The site on this HTH marR-type domain-containing protein posed a problem of mixed chemistry. Its helices and loops set a few nonpolar side chains among many polar and charged ones, arginine above all, and a partner had to compensate for the water it displaced from them.

The target sequence: MPPYYVQMEGIIGGRTASDTPGLDIAEQRAWQNFLDAGLRMYATMNRTLVDEHRLTLNDVRLLDLLARSSTGSARMGDLAEALMSLPSRVTRQIHRLEKQGLVVRGASPDDGRGVVARITAEGRESLSAAMQTYGGAVRSHFLDKLTRAQISAMGENCRRISEPLKSGVPSAKIGRV

The starting minibinder, 67 residues long: SIQFFEDLVDDQGEDSTPAWVLEVADLFLHGVRKRMEATGETSMTEDEEEVLRRIQELYAEQLRKAQ

A model of the two together, with the target as the first chain:
């Protein structure tokens, strides 16, 4: 069981109908099952990617953003925005990926002072292999557990939930994961 | 290798959170378990114990900051 899943259950308390104000028993159960499935799948995908590729899921997201860019590159600030991460965290992530030979850093072509990350040929190859692993994990742990009708309903329901929660994040600048 | 996990721990800065530290802990402990299964060994190495201590210190620090 992932440690943060156990942490989350401890934070939200026990399992009675009144533990979360405003939710009945069925609503509480549905919410907890959704959260549990999401956290467990996230942990499983991370473990699989690290096991097979020495890349975290966030590493794959970063490499994919670079690969989808027309130049194979992006400014550090734009990556932070797209990943919804702090610039300092993205800088350290890029440094680690550079040590692996998957990205390089350089001066911005626009002003020469900004820092740009660019995916290498080795990075593109690693990303391609990692995406195959990612797809297999999605199929085995998520898609294979559901009927086609359930997959369709899940996708629409999640879209309905996520769309209002998106705010001010310009994903069109350097692509989407 | 242990270097990959040391690098993941080093990714944790002042901007980290308890949830992010637990993510690293999960990946590390999973990796240790896989090594033990592959080698038949039943305990952590000295290097692994040091990484765990660093993770535990980071988690305690992040909990303190979240209060």
């Amino acid at each position: 069981m992932p440690p943060y899943y156990v942490q989350m259950e401890g934070i939200i308390g026990g399992r009675t109908a009144s533990d979360t104000p405003g939710l009945d028993i069925a609503e509480q159960r549905a919410w907890q099952n959704f959260l549990d499935a999401g956290l467990r799948m996230y942990a499983t995908m991370n473990r699989t990617l690290v096991d097979e590729h020495r890349l975290t899921l966030n590493d794959v997201r970063l490499l994919d953003l670079l690969a989808r860019s027309s130049t194979g590159s992006a400014r550090m600030g734009d990556l932070a925005e797209a990943l919804m991460s702090l610039p300092s965290r993205v800088t350290r992530q890029i440094h680690r990926l550079e040590k692996q030979g998957l990205v390089v850093r350089g001066a911005s072509p626009d002003d020469g002072r900004g820092v740009v990350a660019r995916i290498t040929a080795e990075g593109r190859e690693s990303l391609s292999a990692a995406m195959q692993t990612y797809g297999g994990a999605v199929r085995s742990h998520f898609l294979d557990k559901l009927t086609r009708a359930q997959i369709s309903a899940m996708g629409e329901n999640c879209r309905r939930i996520s769309e209002p929660l998106k705010s001010g994040v310009p994903s069109a600048k350097i692509g989407r994961v | 290798s242990i270097q990959f996990f040391e690098d993941l721990v080093d990714d944790q800065g002042e901007d980290s959170t308890p949830a992010w530290v637990l993510e690293v802990a999960d990946l590390f402990l999973h990796g240790v378990r896989k090594r033990m299964e592959a080698t038949g060994e039943t305990s952590m190495t000295e290097d692994e114990e040091e990484v765990l201590r660093r993770i535990q210190e980071l988690y305690a620090e992040q909990l303190r900051k979240a209060q």

Every structure and binding outcome here was computed, and none was measured.

Initially, Phe4 and Phe5 in the binder's first helix and Leu27 in its second gathered around the target's Val50, while binder carboxylates paired with the target's Arg47, Arg92, Arg96 and Lys99. Each design introduced substitutions into the incumbent, the best binder found up to that point.

Phe5→Arg, Asp7→Leu and Asp15→Ala seemed to diminish predicted affinity greatly. In the first helix, Phe5 had rested on the target's Val50 and Asp7 had paired with its Lys99; in the following loop, Asp15 had bonded to its Ser88 and Arg92. The variant could not be placed reliably. Both charging a nonpolar contact and removing salt bridges were plausible causes.

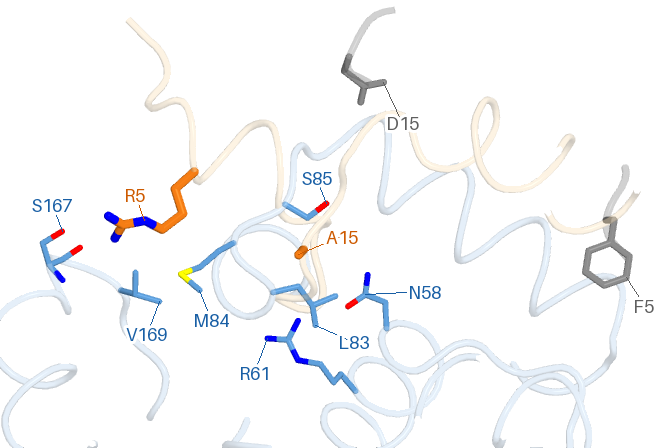
Phe5→Arg and Asp15→Ala overlaid on the incumbent's pose, with old side chains gray, new ones orange and target residues, including Asn58, Arg61 and Met84, blue. Each close-up shows one of several predicted models, with close polar atoms joined by dashes; the description keeps to bonds found in a majority of the models.

Phe4→Leu with Leu22→Ala rendered the binder, as modelled, less potent than the incumbent. Leu4 still met the target's Val50 and Arg54, and binder Ser1 gained a backbone hydrogen bond to that arginine, but Ala22, in the second helix, lost leucine's contact with the target's Gln7. Reduced packing surface at either position could have explained the decline.

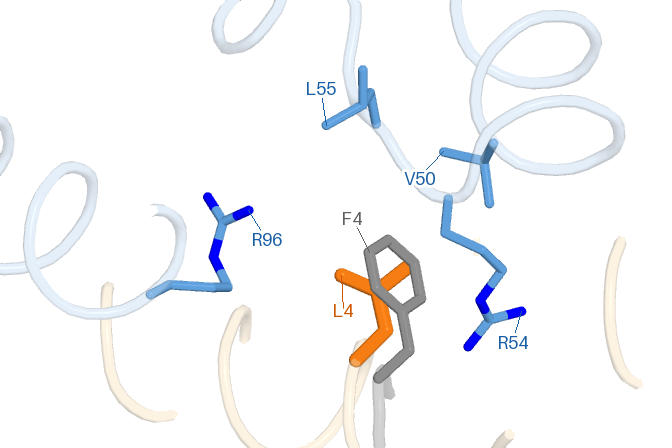
Phe4→Leu beside the target's Val50 and Arg54.

If Phe4→Asp and Glu23→Phe were made, the prediction ran, binding would be severely compromised. The first put a carboxylate where a ring had covered the target's Val50. The second removed hydrogen bonds from the second helix to the target's Tyr42 and Asn46. No dependable pose emerged, perhaps because polarity was now mismatched at both places.

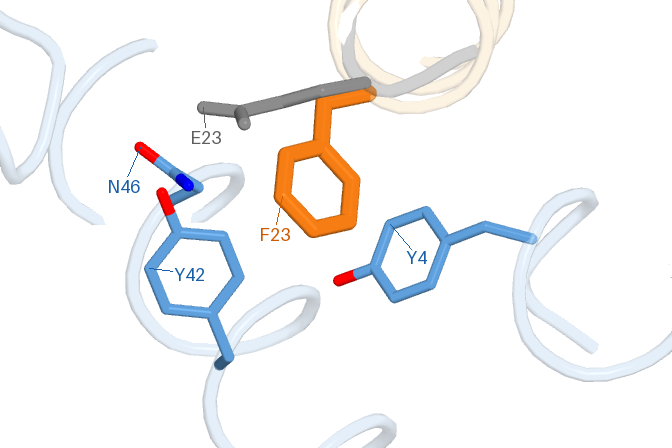
Glu23→Phe overlaid on the incumbent's pose, near the target's Tyr42 and Asn46.

The model suggested that Ser1→Glu, Asp26→Pro and Lys34→Arg left affinity far lower than before. Terminal Ser1 had only grazed the target's Arg54, whereas Asp26 had paired with its Arg47 and Lys34 had leaned on its Asp51. The new contacts were uncertain, but proline, lacking a backbone amide hydrogen, may have disrupted the second helix.

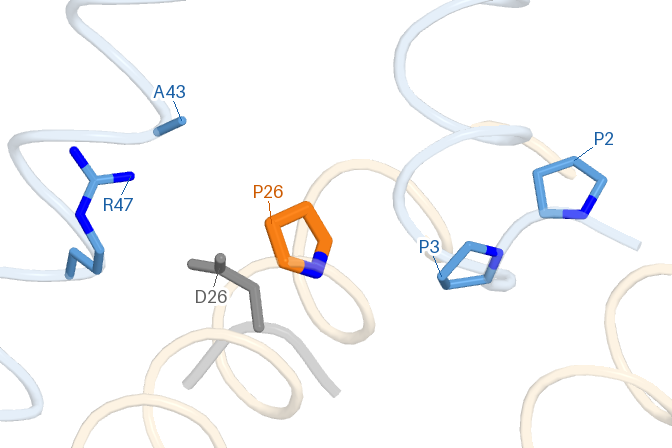
Asp26→Pro near the target's Ala43 and Arg47.

For Phe4→Gly with Asp26→Leu, the computed call was much worse. Glycine left no side chain to meet the target's Val50 and Arg54, and leucine could not replace the salt bridge to its Arg47. Glycine might also have loosened the first helix, although there was no trustworthy structure in which to check.

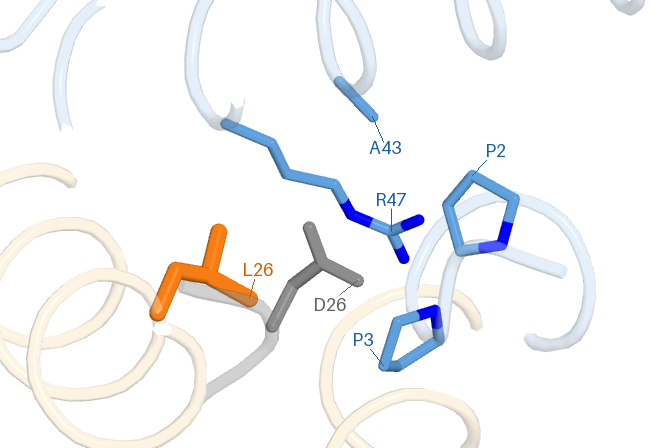
Asp26→Leu overlaid on the incumbent's pose, near the target's Ala43 and Arg47.

According to the prediction, the variant with Asp15→Asn, Glu23→Trp and His30→Phe bound far worse than the incumbent. It gave up the charge facing the target's Arg92, and put bulky rings where Glu23 had hydrogen-bonded to the target's Tyr42 and Asn46, and His30 to its Asp51. These combined polar losses may explain why it found no settled position.

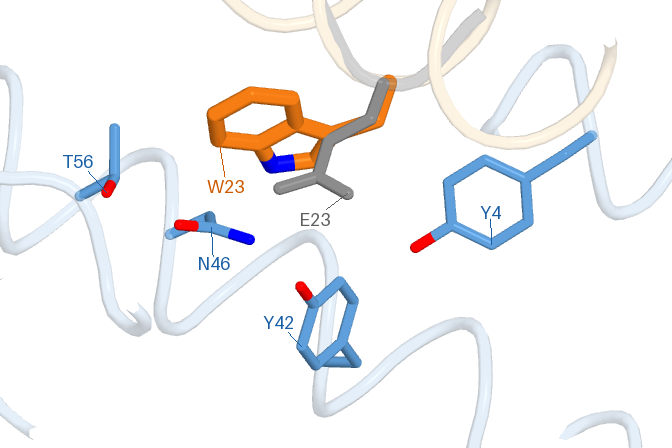
Glu23→Trp overlaid on the incumbent's pose, near the target's Tyr42 and Asn46.

Leu8→Asp with Tyr59→His appeared to cut modelled affinity sharply. Leu8, in the first helix, had lain against the target's Thr56 and Arg96, while Tyr59, in the third, had merely brushed its Gln7. The new arrangement was unresolved, but the cost of dehydrating aspartate in a packed position seemed the likelier cause, even with an arginine nearby.

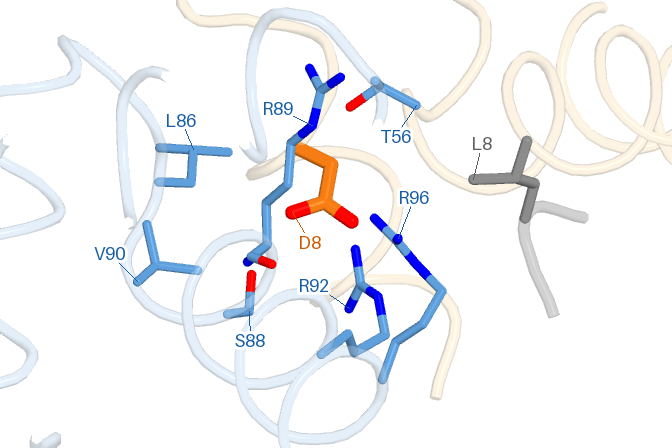
Leu8→Asp overlaid on the incumbent's pose, near the target's Thr56, Arg92 and Arg96.

Trp20→Asp with Asp26→Arg was predicted to leave the binder about as potent as the incumbent. In the second helix, Asp20 replaced tryptophan's packing against the target's Arg89 with a salt bridge, and position 26 switched partners from the target's Arg47 to its Glu9. The pose shifted: binder Asp15 gained a backbone hydrogen bond to Arg89, while Leu22 lost the target's Gln7 and Glu23 its hydrogen bond to the target's Tyr42. Gains and losses apparently balanced, and the starting design remained the incumbent.

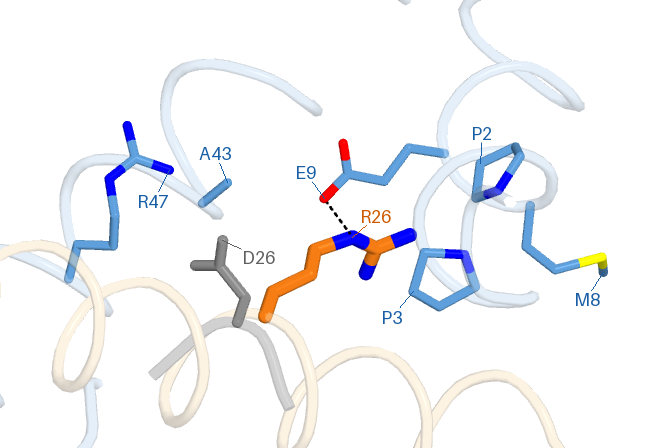
Asp26→Arg with the target's Glu9 and Arg47.

With His30→Ser and Lys34→Arg in the second helix, binding was expected to suffer. Ser30 still touched the target's Arg47 but lost histidine's hydrogen bond to its Asp51. Arg34 kept lysine's packing against that aspartate and added a salt bridge, which seemingly did not make up for the shorter reach of serine.

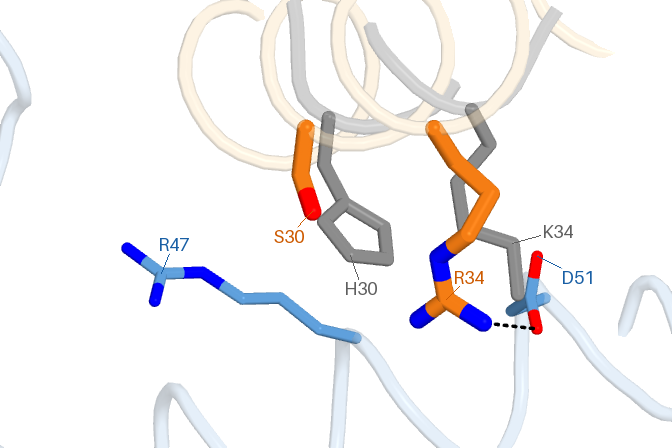
His30→Ser and Lys34→Arg beside the target's Arg47 and Asp51.

The model indicated that Phe4→Leu with His30→Lys left affinity much lower than before, with no reliable pose. Leucine had earlier preserved phenylalanine's contacts with the target's Val50 and Arg54, in a milder decline, so suspicion fell on lysine. It brought a positive charge to a position that had bonded to the target's Asp51 but also lay against its Arg47.

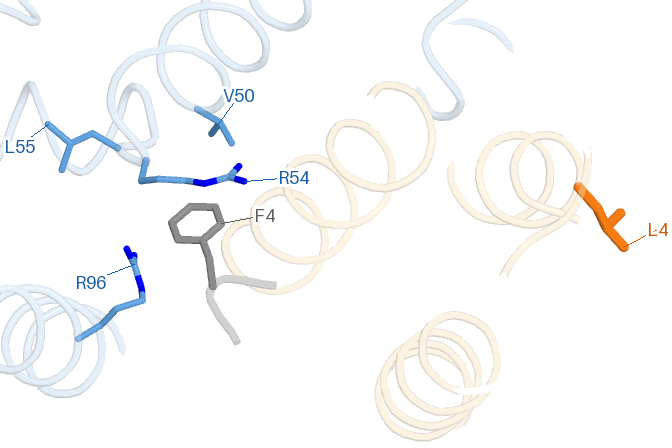
Phe4→Leu overlaid on the incumbent's pose, near the target's Val50 and Arg54.

For Ser1→Asp, Glu14→Asp and Leu22→Ala, the computed call was better, and all three entered the incumbent. The contacts did not explain the gain. Position 1 still grazed the target's Arg54, loop position 14 still had no lasting partner, and position 22 exchanged packing against the target's Gln7 for a glancing touch on its Tyr4. The tolerance of Ala22 here suggested that Phe4→Leu had been the liability in their earlier pairing.

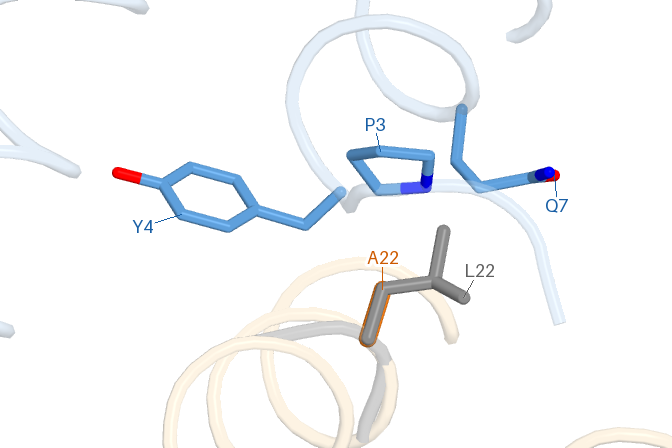
Leu22→Ala near the target's Pro3, Tyr4 and Gln7.

By the prediction, the design carrying Asp15→Asn, Glu23→Gln and Ala25→Ile bound far worse than the new incumbent. Asp15 had engaged the target's Ser88 and Arg92, and Glu23 its Tyr42 and Asn46; Ala25, in the second helix, had made no persistent contact. No credible complex formed. Since amides keep roughly the shape of the acids, charge may have mattered, although isoleucine's bulk could not be excluded.

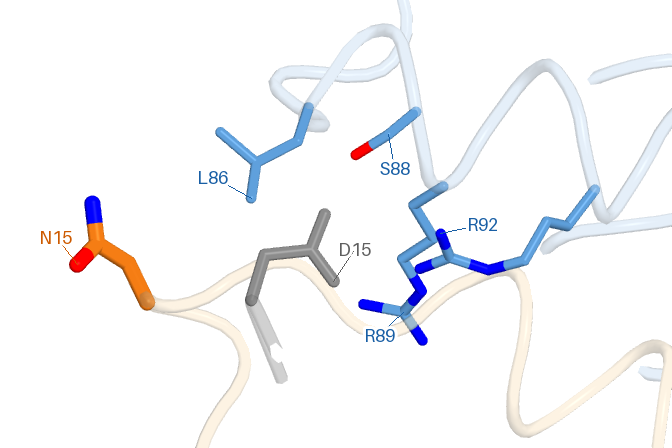
Asp15→Asn overlaid on the incumbent's pose, near the target's Ser88 and Arg92.

Trp20→Asp with Gln56→Arg seemed to enhance predicted affinity, and both were carried forward. Tryptophan had rested against the target's Leu86 and Arg89, whereas aspartate formed a salt bridge with that arginine. Position 56, in the third helix, had no stable contact before or after. The ion pair was therefore the more evident explanation, though it was never tested alone.

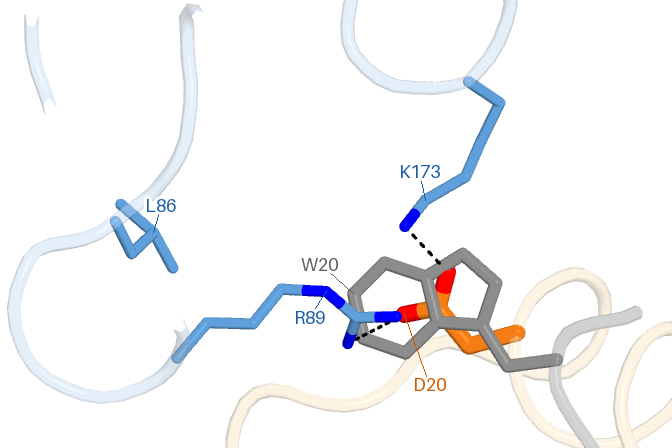
Trp20→Asp beside the target's Leu86 and Arg89.

Gly13→Ser, Leu27→Phe and Tyr59→Phe rendered the binder, in the model, far less potent than the incumbent. Loop residue Ser13 gained a hydrogen bond to the target's Arg92, which glycine had scarcely touched, and position 59 stayed disengaged. Phe27 kept leucine's contacts with the target's Asn46 and Val50 but lost its Arg47. Binder Leu8 also left the target's Thr56, and Glu23 lost packing against the target's Tyr42 and a hydrogen bond to its Asn46. The larger ring may have wedged the surfaces apart.

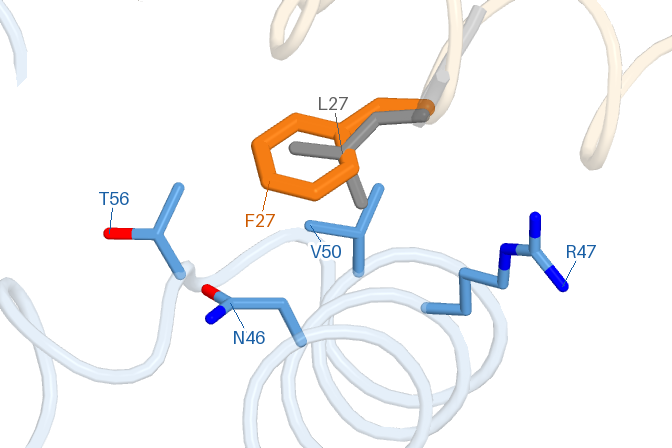
Leu27→Phe among the target's Asn46, Arg47, Val50 and Thr56.

If Asp11→Glu and Asp20→Asn were made, binding was expected to improve, and this design became the incumbent. Glu11, in the first helix, kept aspartate's backbone hydrogen bond to the target's Arg92 and salt bridge to its Arg96 and, one methylene longer, also packed against its Arg92 and Gln93. Asn20 traded the salt bridge with the target's Arg89 for a hydrogen bond and packing. In the binder's loop, Gln12 and Ser16 gained hydrogen bonds to that arginine, and Asp15 settled against it. This closer enclosure may have outweighed the lost charge.

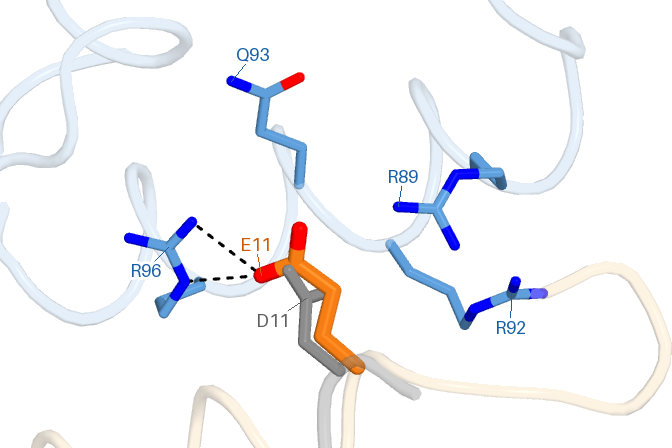
Asp11→Glu among the target's Arg89, Arg92, Gln93 and Arg96.

The model suggested that Glu11→Phe, Asp15→Pro and Lys34→Glu left affinity far lower than before. The old residues had formed salt bridges with the target's Arg96, Arg92 and Asp51, respectively. No replacement could do so, and Glu34 would have set acid against acid, which probably contributed to the absence of a convincing pose.

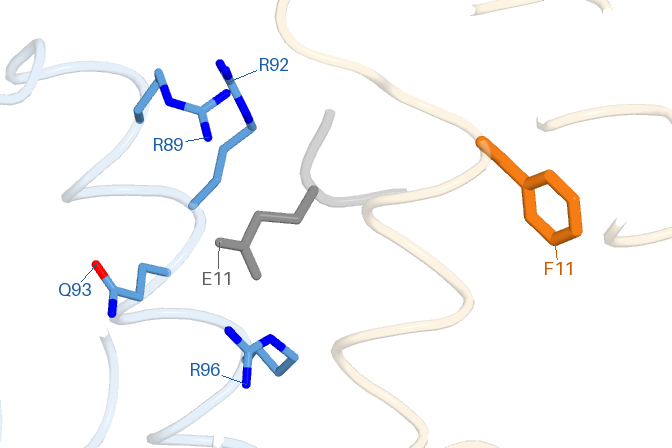
Glu11→Phe overlaid on the incumbent's pose, near the target's Arg92 and Arg96.

The best design overall thus carried Ser1→Asp, Asp11→Glu, Glu14→Asp, Trp20→Asn, Leu22→Ala and Gln56→Arg. It was predicted to bind far better than the start, through a confidently modelled interface.

Its sequence: DIQFFEDLVDEQGDDSTPANVAEVADLFLHGVRKRMEATGETSMTEDEEEVLRRIRELYAEQLRKAQ

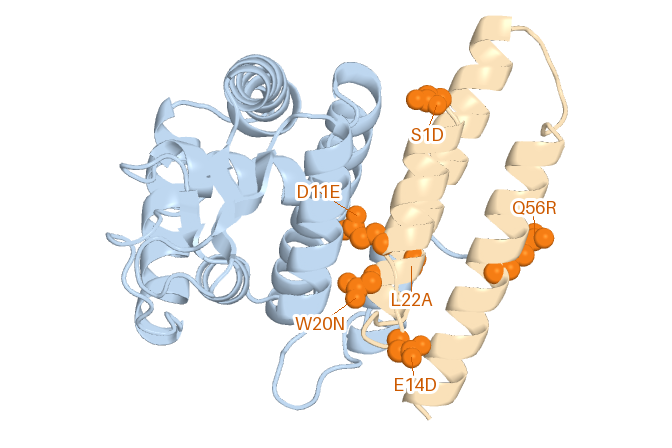
The final complex, with the target pale blue, the binder pale orange and side chains that differ from the start as orange spheres.

The predictions favored a closely fitted nonpolar patch on the binder: Phe4, Phe5 and Leu27 around the target's Val50, and Leu8 against its Thr56 and Arg96. Around it they favored acids at binder positions 7, 11 and 15, facing the target's Lys99, Arg96 and Arg92, and a small polar residue at 20 for its Arg89. Binder Glu23 supplied hydrogen bonds to the target's Tyr42 and Asn46, while His30 and Lys34 engaged its Asp51. Binder Asp26 paired with the target's Arg47, though arginine was tolerated there alongside Asp20. At the target's amino terminus, Met1 rested against binder Ala25, Ile55 and Tyr59.

The predictions disfavored designs that shrank binder Phe4, enlarged Leu27, charged the nonpolar patch, neutralized Asp15 or Glu23, replaced His30, or put proline into the interface. Because substitutions always came in groups, each of these preferences remained an inference.